The target was an integrase from a Poribacteria bacterium, possibly one domain of it.

Target: MAQTPKNHQTRTKSIGKWTIRIRSYQLGDVYICTVDNVSPGAVIARSTAATRADAESEALAQAKAAMA

Starting antibody, heavy and light variable domains: VH: EVQLVESGPSLVKPSQTLSLTCSVTGDSITKGQWNWIRKFPGNKLEFMGYILFNDITLYKPSLKSRISITRDTSKNQYFLQLNSVTAEDTATYYCARPPSSEWDFIFIFVYWGQGTSVTVSS VL: DIQMTQTTSSLSASLGDGITISCRASQDVRFDLNWYQQKPDGTVKLLIYYRKFLASGVPSRFSGSGSGTDYSLTISNLEQEDIATYFCQQDRGTPRTFGGGTKLEIK

Backbone model:
Amino acid sequence: MAQTPKNHQTRTKSIGKWTIRIRSYQLGDVYICTVDNVSPGAVIARSTAATRADAESEALAQAKAAMA
Amino acid sequence: EVQLVESGPSLVKPSQTLSLTCSVTGDSITKGQWNWIRKFPGNKLEFMGYILFNDITLYKPSLKSRISITRDTSKNQYFLQLNSVTAEDTATYYCARPPSSEWDFIFIFVYWGQGTSVTVSS
Amino acid sequence: DIQMTQTTSSLSASLGDGITISCRASQDVRFDLNWYQQKPDGTVKLLIYYRKFLASGVPSRFSGSGSGTDYSLTISNLEQEDIATYFCQQDRGTPRTFGGGTKLEIK
């Protein structure tokens, strides 16, 4: 694979009593964002976009909808 | 070099459970994402599901009631069980893996086994 | 489920020709479109990922393009080893799905 994941960022966020982990990285010209629940660590949302901000915004919206 | 090899019976009767093994060499299944894919007669491919290094599984919804994917880290193997098979489950079954455990939940299948043909027939 | 359609199930071409294989998604798959090659012996390898990036060891005569719902794999300067069936695959939604395949024959 000529492209490798780079520019990783990780943060956590509290939504009510739940903690989620938001991870994003770049692969070529694509940004990928995943959201998982920290316990048990399951991915609940994933998005790809042309910018990090858009990837994170969409993945967070998906995660909030899945948790509702 | 990562290698994946499928093994199991080539003939299974309807209503029985199909059990396949994927033997992995060149990398450890204690990390990464381990997948099952099948190819039907007529060349249609179907993603079936995966197991992660932490035993979290995900299954194609239409298979969820019949499928189980497990692993044995001491043997570096992972397994497919498909219950209550019918002739529609006749296919070539592949194990497959993304390029690296560092690629979070990416389904770009770089490594493929050679495939094992399974016929479901009386 | 996101349906992936390859309307051309087979095609014939001559050595040295260029060909284009089409893949259409039932909904926007953005960047998450991959291409695989299955040789006649049944072995499968990745050719293109994220619509346009070449996998390791894939010759530059292979290229990918597209966005939204319409994607293409182009093979230029066809060689005998290119006899295979080609599949697109989306990694946008669950479950991941494949196109029906396009079989290439060299006449």

Every structure and every outcome described here was computed by a model, and none was measured in an experiment. Residues are numbered sequentially along each chain.

The first round tested a single swap in the third heavy-chain loop, Asp104 to Val. The aspartate formed a salt bridge with the target's Arg23, and its backbone hydrogen-bonded to the target's Tyr25. Once Val104 was in the sequence, predicted affinity was higher, so this design became the template. The backbone bond survived, and the new side chain lay against Tyr25. A likely reason is that a greasy valine suits the face of a tyrosine ring, enough to outweigh the lost charge pair.

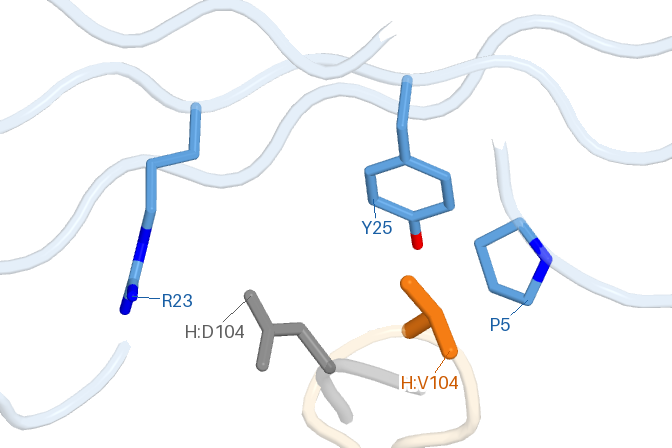
Heavy Asp104 to Val beside the target's Pro5, Arg23 and Tyr25, with the old side chain in gray, the new one in orange and the target's residues in blue. These views use one predicted model apiece and draw its polar contacts as dashes; the text counts only contacts that most of the models share.

The next round made three light-chain swaps together: Tyr49 to Leu, Tyr50 to Asp and Asp91 to Gln. In the template, Tyr49 rested on the target's Met1, and its side chain hydrogen-bonded to the backbone of Gln3. Tyr50 covered the target's Leu27, Ile32 and Thr48 and hydrogen-bonded to Arg46, which Asp91 also held through a salt bridge and a backbone bond. After these swaps, the predicted affinity for the target was far lower, and the template stayed as it was. The model could not place the variant reliably, so its new contacts cannot be read. Losing two aromatic rings probably hurt, but the three effects cannot be separated.

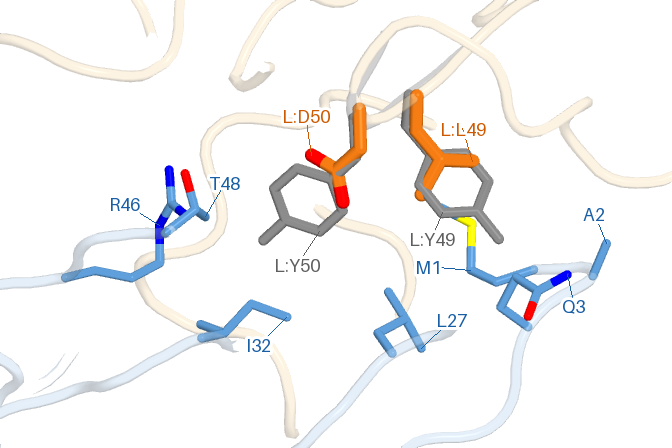
Light Tyr50 to Asp and Tyr49 to Leu, laid onto the earlier design's pose, near the target's Met1, Gln3, Leu27, Ile32, Arg46 and Thr48.

Round three changed one residue in the first light-chain loop, Arg30 to Gly. The arginine side chain hydrogen-bonded to the backbone of the target's Thr48 and formed a salt bridge with the target's Glu58. The verdict on this variant was destabilizing for binding, by prediction, and the template was kept. Gly30 made no lasting contact, and the whole pose shifted. Glycine has no side chain with which to answer Glu58, which probably explains the loss.

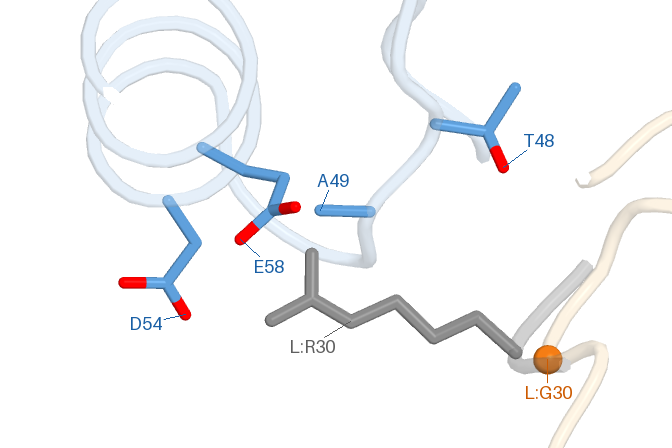
Light Arg30 to Gly near the target's Thr48, Ala49, Asp54 and Glu58.

Round four returned to the same position with Arg30 to Asn, so the contacts at stake were again those with the target's Thr48 and Glu58. Relative to the template, this swap was predicted to be strongly detrimental to binding, and it was not carried forward. No trustworthy pose emerged. Asparagine is polar but shorter than arginine and uncharged, so it too would lack the salt bridge. Why it fared worse than glycine is not explained by the contacts.

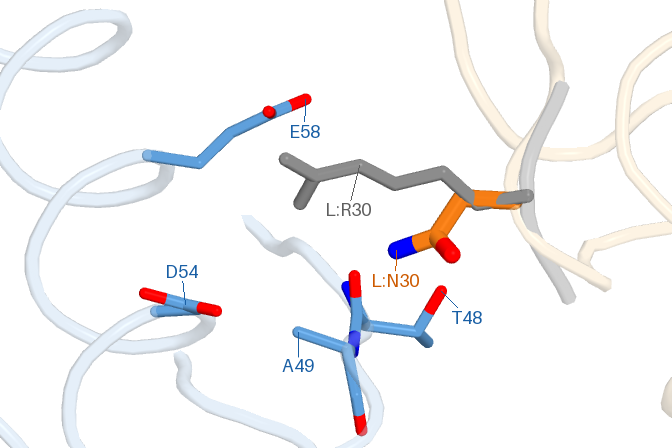
Light Arg30 to Asn, laid onto the earlier design's pose, near the target's Thr48, Ala49, Asp54 and Glu58.

Round five combined three light-chain swaps: Tyr49 to Glu, Ser56 to Gly and Arg96 to Asn. Tyr49 held the target's Met1 and Gln3 as before, the Ser56 side chain hydrogen-bonded to the backbone of Met1, and Arg96 sat close to the target's Arg46, like charge facing like. The predicted grip of this variant on the target loosened badly, and the template was unchanged. Glu49 made only a faint contact with Leu27, while Gly56 and Asn96 had no stable partner. Glutamate lacks the ring that had covered Met1, a probable part of the loss. Removing the repulsion at Arg96 did not rescue the set.

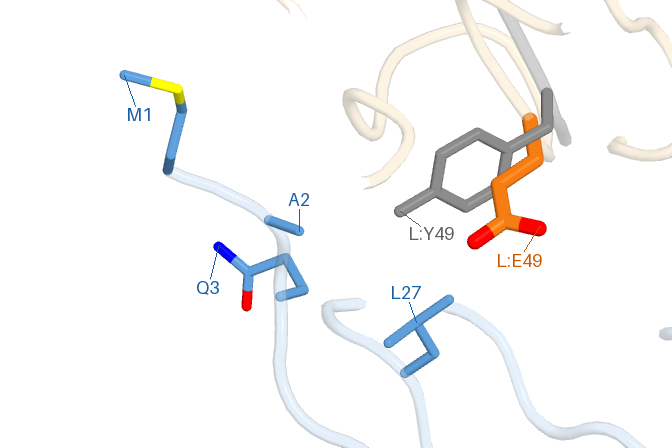
Light Tyr49 to Glu near the target's Met1, Ala2, Gln3 and Leu27.

Round six joined two heavy-chain swaps, Leu52 to Asp and Glu102 to Gly, with Phe53 to Tyr in the light chain. Leu52 touched the target's Ala42, Glu102 had no steady partner, and Phe53 lay on the target's Gln3. For this triple variant, the modelled interface with the target bound better, and all three swaps entered the template. Tyr53 kept Gln3, reached Leu27, and hydrogen-bonded to both the side chain and the backbone of the target's Asp29. Asp52 and Gly102 made no steady contact. The hydroxyl that tyrosine adds to the same ring is the likeliest source of the gain, though no variant isolated it.

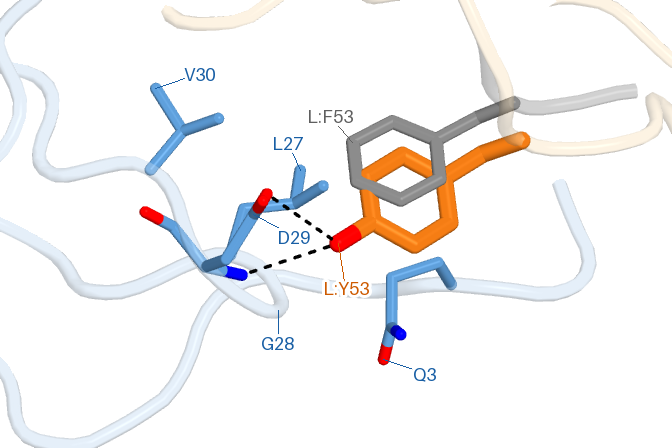
Light Phe53 to Tyr near the target's Gln3, Leu27, Gly28, Asp29 and Val30.

Round seven tested Pro99 to Tyr in the third heavy-chain loop, where the proline rested on the target's Met1. Once Tyr99 was in the sequence, predicted affinity was lower, and the template stood. Tyr99 found no stable contact of its own. Around it, heavy Trp103 left the target's Val43 for His8 and Tyr25, and heavy Ile56 lost Ala42. Tyrosine is much larger than proline, and its bulk may have disturbed the neighboring contacts.

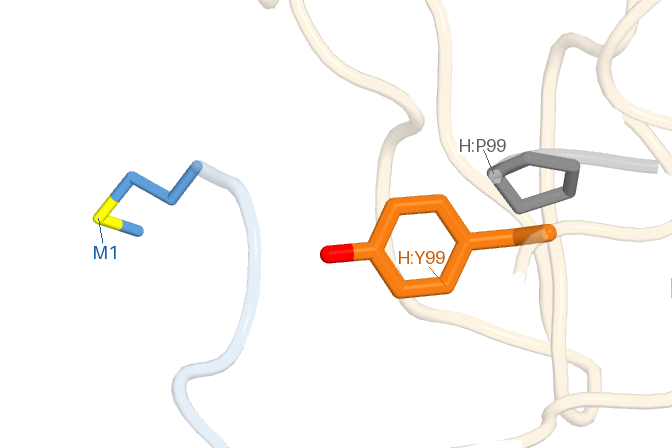
Heavy Pro99 to Tyr near the target's Met1.

Round eight swapped three light-chain residues: Phe31 to Gln, Tyr53 to Met and Asp91 to Asn. Phe31 covered the target's Val30, Thr48, Ala49 and Ala50, Tyr53 held Asp29, and Asp91 held Arg46. After these swaps, the predicted affinity for the target was far lower, so none was kept. Gln31 had no lasting contact, and Met53 and Asn91 kept only weak touches. Light Arg51 also lost its salt bridge with Asp29. Polar glutamine is a poor stand-in for a ring on this largely greasy patch, but the other two swaps may share the blame.

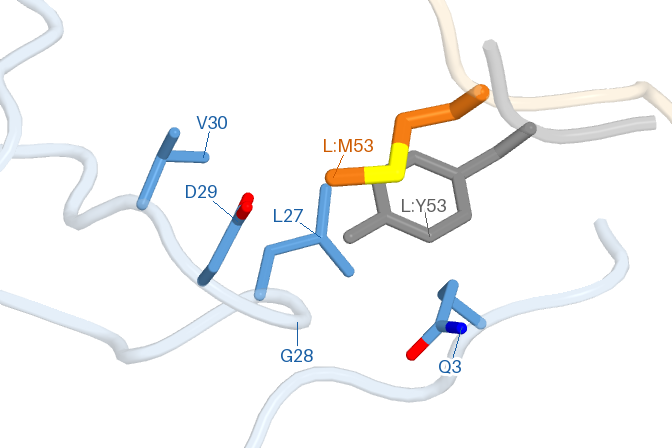
Light Tyr53 to Met near the target's Gln3, Leu27, Gly28, Asp29 and Val30.

Round nine examined Phe31 to Leu alone, against the same patch of Val30, Thr48, Ala49 and Ala50 on the target. The verdict was strongly destabilizing for binding, again by prediction, and the template did not change. Leu31 kept only a slight touch on Val30. Leucine is greasy too, so what was missed was probably the breadth of the aromatic ring.

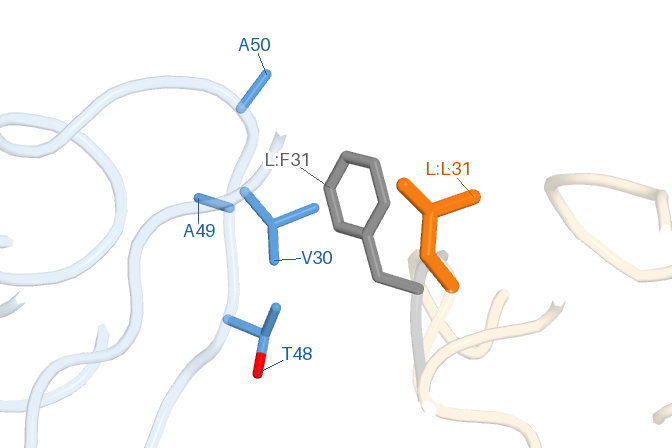
Light Phe31 to Leu near the target's Val30, Thr48, Ala49 and Ala50.

Round ten combined Ile56 to Asn and Val110 to Asp in the heavy chain with Asp32 to Asn in the light chain. Ile56 lay on the target's Ala42, Val110 grazed Met1, and Asp32 hydrogen-bonded to Thr48. Relative to the template, the set was predicted to be beneficial for binding the target, and all three swaps were carried forward. The Asn56 side chain hydrogen-bonded to the backbone of the target's Pro40 while still touching Ala42. Asn32 kept its bond to Thr48, and Asp110 had no steady contact. Asparagine's ability to hydrogen-bond where isoleucine could not is a plausible reason, though the swaps were never separated.

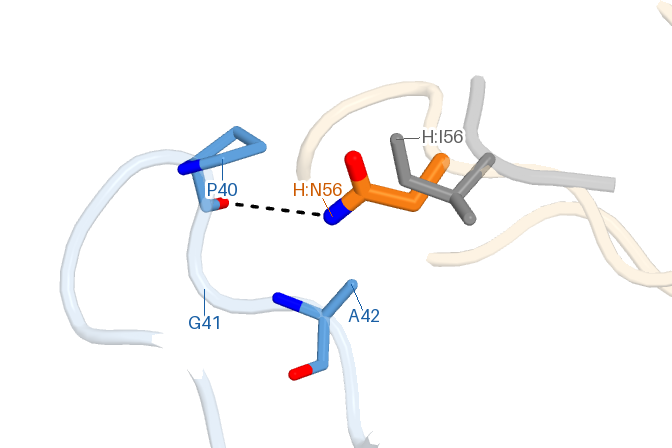
Heavy Ile56 to Asn near the target's Pro40, Gly41 and Ala42.

Round eleven paired Trp103 to Gly in the heavy chain with Ala55 to Glu and Arg96 to Tyr in the light chain. Trp103 spread over the target's Thr34, Asp36 and Val43, Ala55 lightly met Met1, and Arg96 no longer had a steady partner. The predicted grip of this variant on the target loosened greatly, and the template was retained. Glu55 did settle on Met1, but Gly103 only brushed Arg23, and Tyr96 touched nothing lasting. The lost bulk of the tryptophan is the most likely cause.

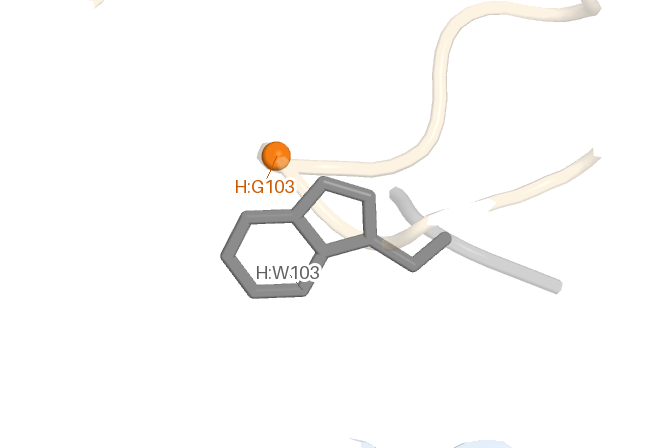
Heavy Trp103 to Gly, with the old binder laid onto the new pose and no target residue close enough to be drawn.

Round twelve brought Ile108 to Leu in the heavy chain together with Tyr50 to Met and Asp91 to Ile in the light chain. Ile108 made a marginal contact with the target's Arg46, while Tyr50 and Asp91 both held that arginine firmly. For this variant, the modelled interface with the target bound worse, and the template remained. Met50 kept only loose contacts, and Ile91 lay against Arg46 without a charge to pair with it. That missing charge is a probable contributor, though the swaps were tested only together.

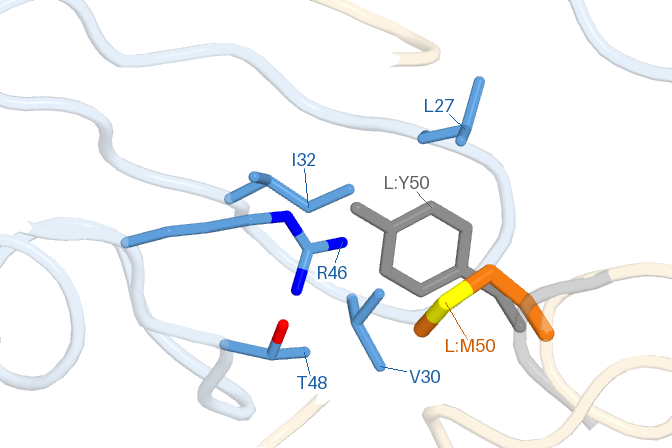
Light Tyr50 to Met near the target's Leu27, Val30, Ile32, Arg46 and Thr48.

Round thirteen tried Asn56 to Phe in the heavy chain with Arg30 to Asp and Leu54 to Phe in the light chain. Asn56 held the target's Pro40 and Ala42, Arg30 lay along Glu58, and Leu54 shared a backbone-to-backbone hydrogen bond with Ala2. Once these swaps were in the sequence, predicted affinity was much lower, and the template was left alone. The model gave no dependable placement. Asp30 would bring a negative charge towards the target's negative Glu58, a likely penalty, but the others could matter as much.

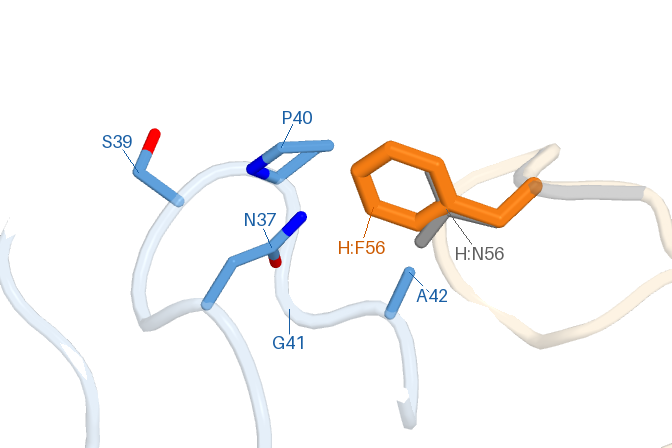
Heavy Asn56 to Phe, laid onto the earlier design's pose, near the target's Asn37, Ser39, Pro40, Gly41 and Ala42.

Round fourteen made three heavy-chain swaps: Asp52 to Val, Val104 to Phe and Ile106 to Gln. Asp52 barely met the target's Gly41. Val104 lay against Pro5 and Tyr25 while its backbone hydrogen-bonded to Arg46, and Ile106 rested on Val43 and Arg46. After these swaps, the predicted affinity for the target was far lower, and the template held. Here too the pose was unreliable. Phenylalanine is much bulkier than valine and may have crowded position 104, but the contacts cannot confirm it.

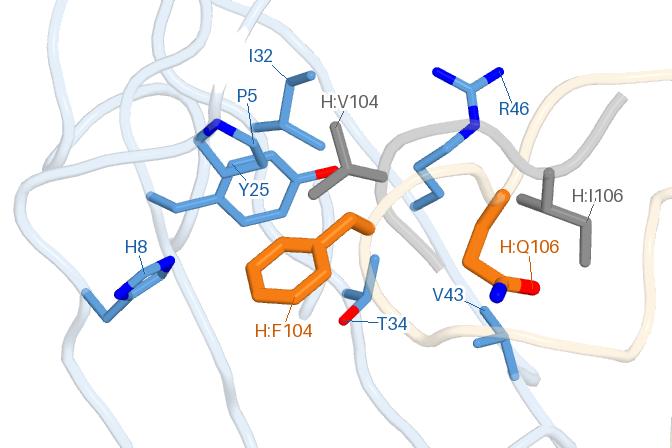
Heavy Val104 to Phe and Ile106 to Gln near the target's Pro5, His8, Tyr25, Ile32, Thr34, Val43 and Arg46.

Round fifteen combined Phe107 to Leu in the heavy chain with Phe31 to Tyr and Ser56 to Arg in the light chain. Phe107 only skimmed the target's Arg46, Phe31 covered Val30, Thr48 and Ala49, and the Ser56 side chain bonded to the backbone of Met1. The verdict was strongly destabilizing for binding, as predicted, and the template was kept. No clear pose was available to show why. Tyrosine keeps the ring but adds a polar hydroxyl, which may suit this patch poorly; the companion swaps leave that open.

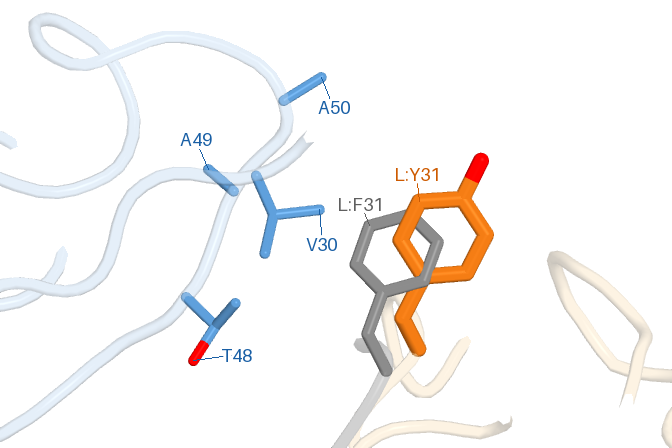
Light Phe31 to Tyr near the target's Val30, Thr48, Ala49 and Ala50.

Round sixteen joined Tyr50 to Gln and Ile106 to Glu in the heavy chain with Tyr50 to Asp in the light chain. Heavy Tyr50 scarcely met the target's Val43, Ile106 sat on Val43 and Arg46, and light Tyr50 covered Leu27, Ile32 and Thr48 while bonding to Arg46. Relative to the template, the set was predicted to be severely detrimental to binding, and it was dropped. The pose could not be trusted. Aspartate is too small to replace the light-chain ring, a likely part of the damage.

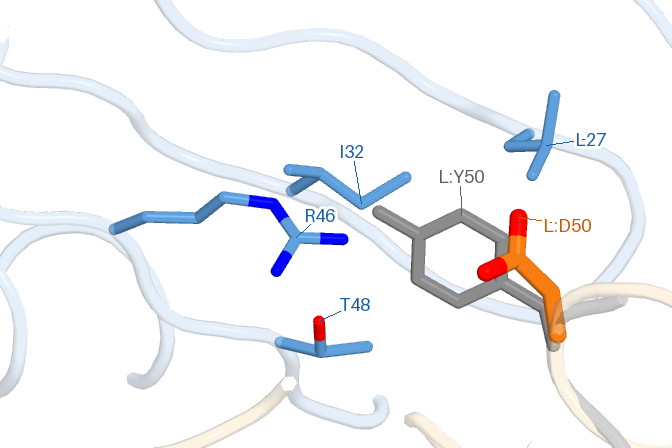
Light Tyr50 to Asp, laid onto the earlier design's pose, near the target's Leu27, Ile32, Arg46 and Thr48.

Round seventeen tested Phe31 to Val alone in the light chain, facing the target's Val30, Thr48 and Ala49. The predicted grip of this variant on the target loosened sharply, and the template did not move. Val31 retained only traces of contact with Val30 and Thr48, and heavy Asn56 lost its hold on Pro40. As with leucine, a smaller greasy side chain without a ring probably covered too little.

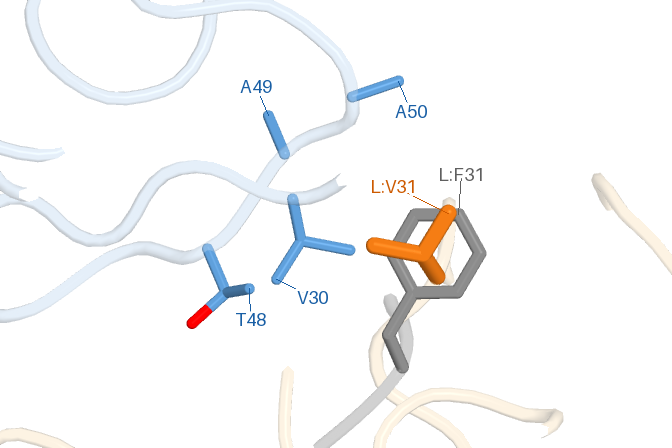
Light Phe31 to Val near the target's Val30, Thr48, Ala49 and Ala50.

Round eighteen made three light-chain swaps: Phe31 to Glu, Tyr49 to Leu and Ser56 to Ile. Phe31 covered its usual patch, the Tyr49 side chain hydrogen-bonded to the backbones of the target's Ala2 and Gln3, and that of Ser56 bonded to the backbone of Met1. For this variant, the modelled interface with the target bound far worse, and the template was unchanged. Leu49 and Ile56 both rested on Met1, but neither can hydrogen-bond through its side chain, and Glu31 had no lasting contact. Placing a charge where the greasy ring had been probably contributed.

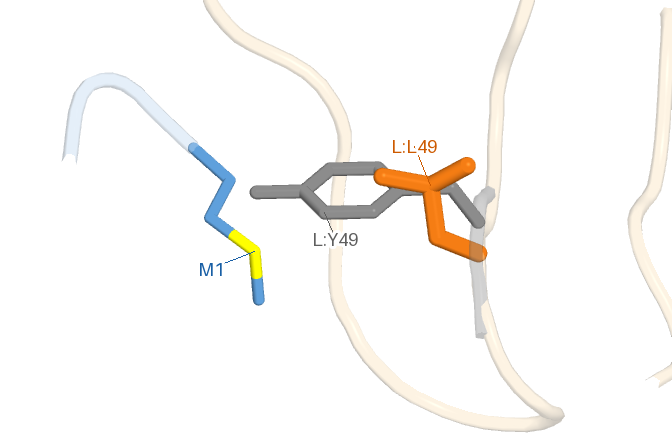
Light Tyr49 to Leu, with the old binder laid onto the new pose, near the target's Met1.

The best design overall was the template set in round ten. It carried Leu52 to Asp, Ile56 to Asn, Glu102 to Gly, Asp104 to Val and Val110 to Asp in the heavy chain, and Asp32 to Asn and Phe53 to Tyr in the light chain. It was predicted to bind far better than the starting antibody, with a confidently modelled interface.

Final antibody, heavy and light variable domains: VH: EVQLVESGPSLVKPSQTLSLTCSVTGDSITKGQWNWIRKFPGNKLEFMGYIDFNDNTLYKPSLKSRISITRDTSKNQYFLQLNSVTAEDTATYYCARPPSSGWVFIFIFDYWGQGTSVTVSS VL: DIQMTQTTSSLSASLGDGITISCRASQDVRFNLNWYQQKPDGTVKLLIYYRKYLASGVPSRFSGSGSGTDYSLTISNLEQEDIATYFCQQDRGTPRTFGGGTKLEIK

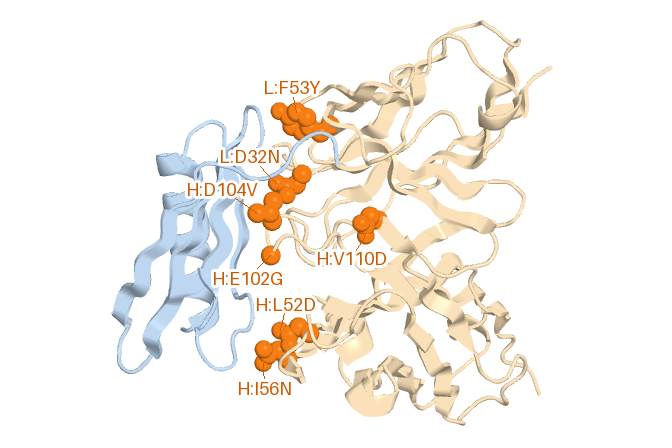
The whole final complex, with the target in pale blue, the binder in pale orange and the side chains that differ from the start as orange spheres.

What the predictions favor for this target is, first, an aromatic side chain at light position 31, over Val30, Thr48 and Ala49. Leucine and valine each failed there alone; glutamine, glutamate and tyrosine failed only in company, so phenylalanine is the safest choice. At light position 30 they favor a long, positive side chain near Glu58, since glycine and asparagine each weakened binding alone.

Other lessons are less certain because swaps were combined. The predictions favor keeping tyrosines at light 49 and 50, which join ring contact with hydrogen bonding, and an aspartate at light 91 to pair with Arg46. Tyrosine at light 53 appears to suit Asp29, and serine at light 56 suits the backbone of Met1. In the heavy chain, a compact greasy residue at 104 is favored beside Tyr25, and proline over tyrosine at 99. Tryptophan at 103, isoleucine at 106 and asparagine at 56, which reaches Pro40, also look worth keeping. The main things to avoid are stripping the ring from light 31, losing the positive charge at light 30, and changing several contact residues at once, which hides the cause of any loss.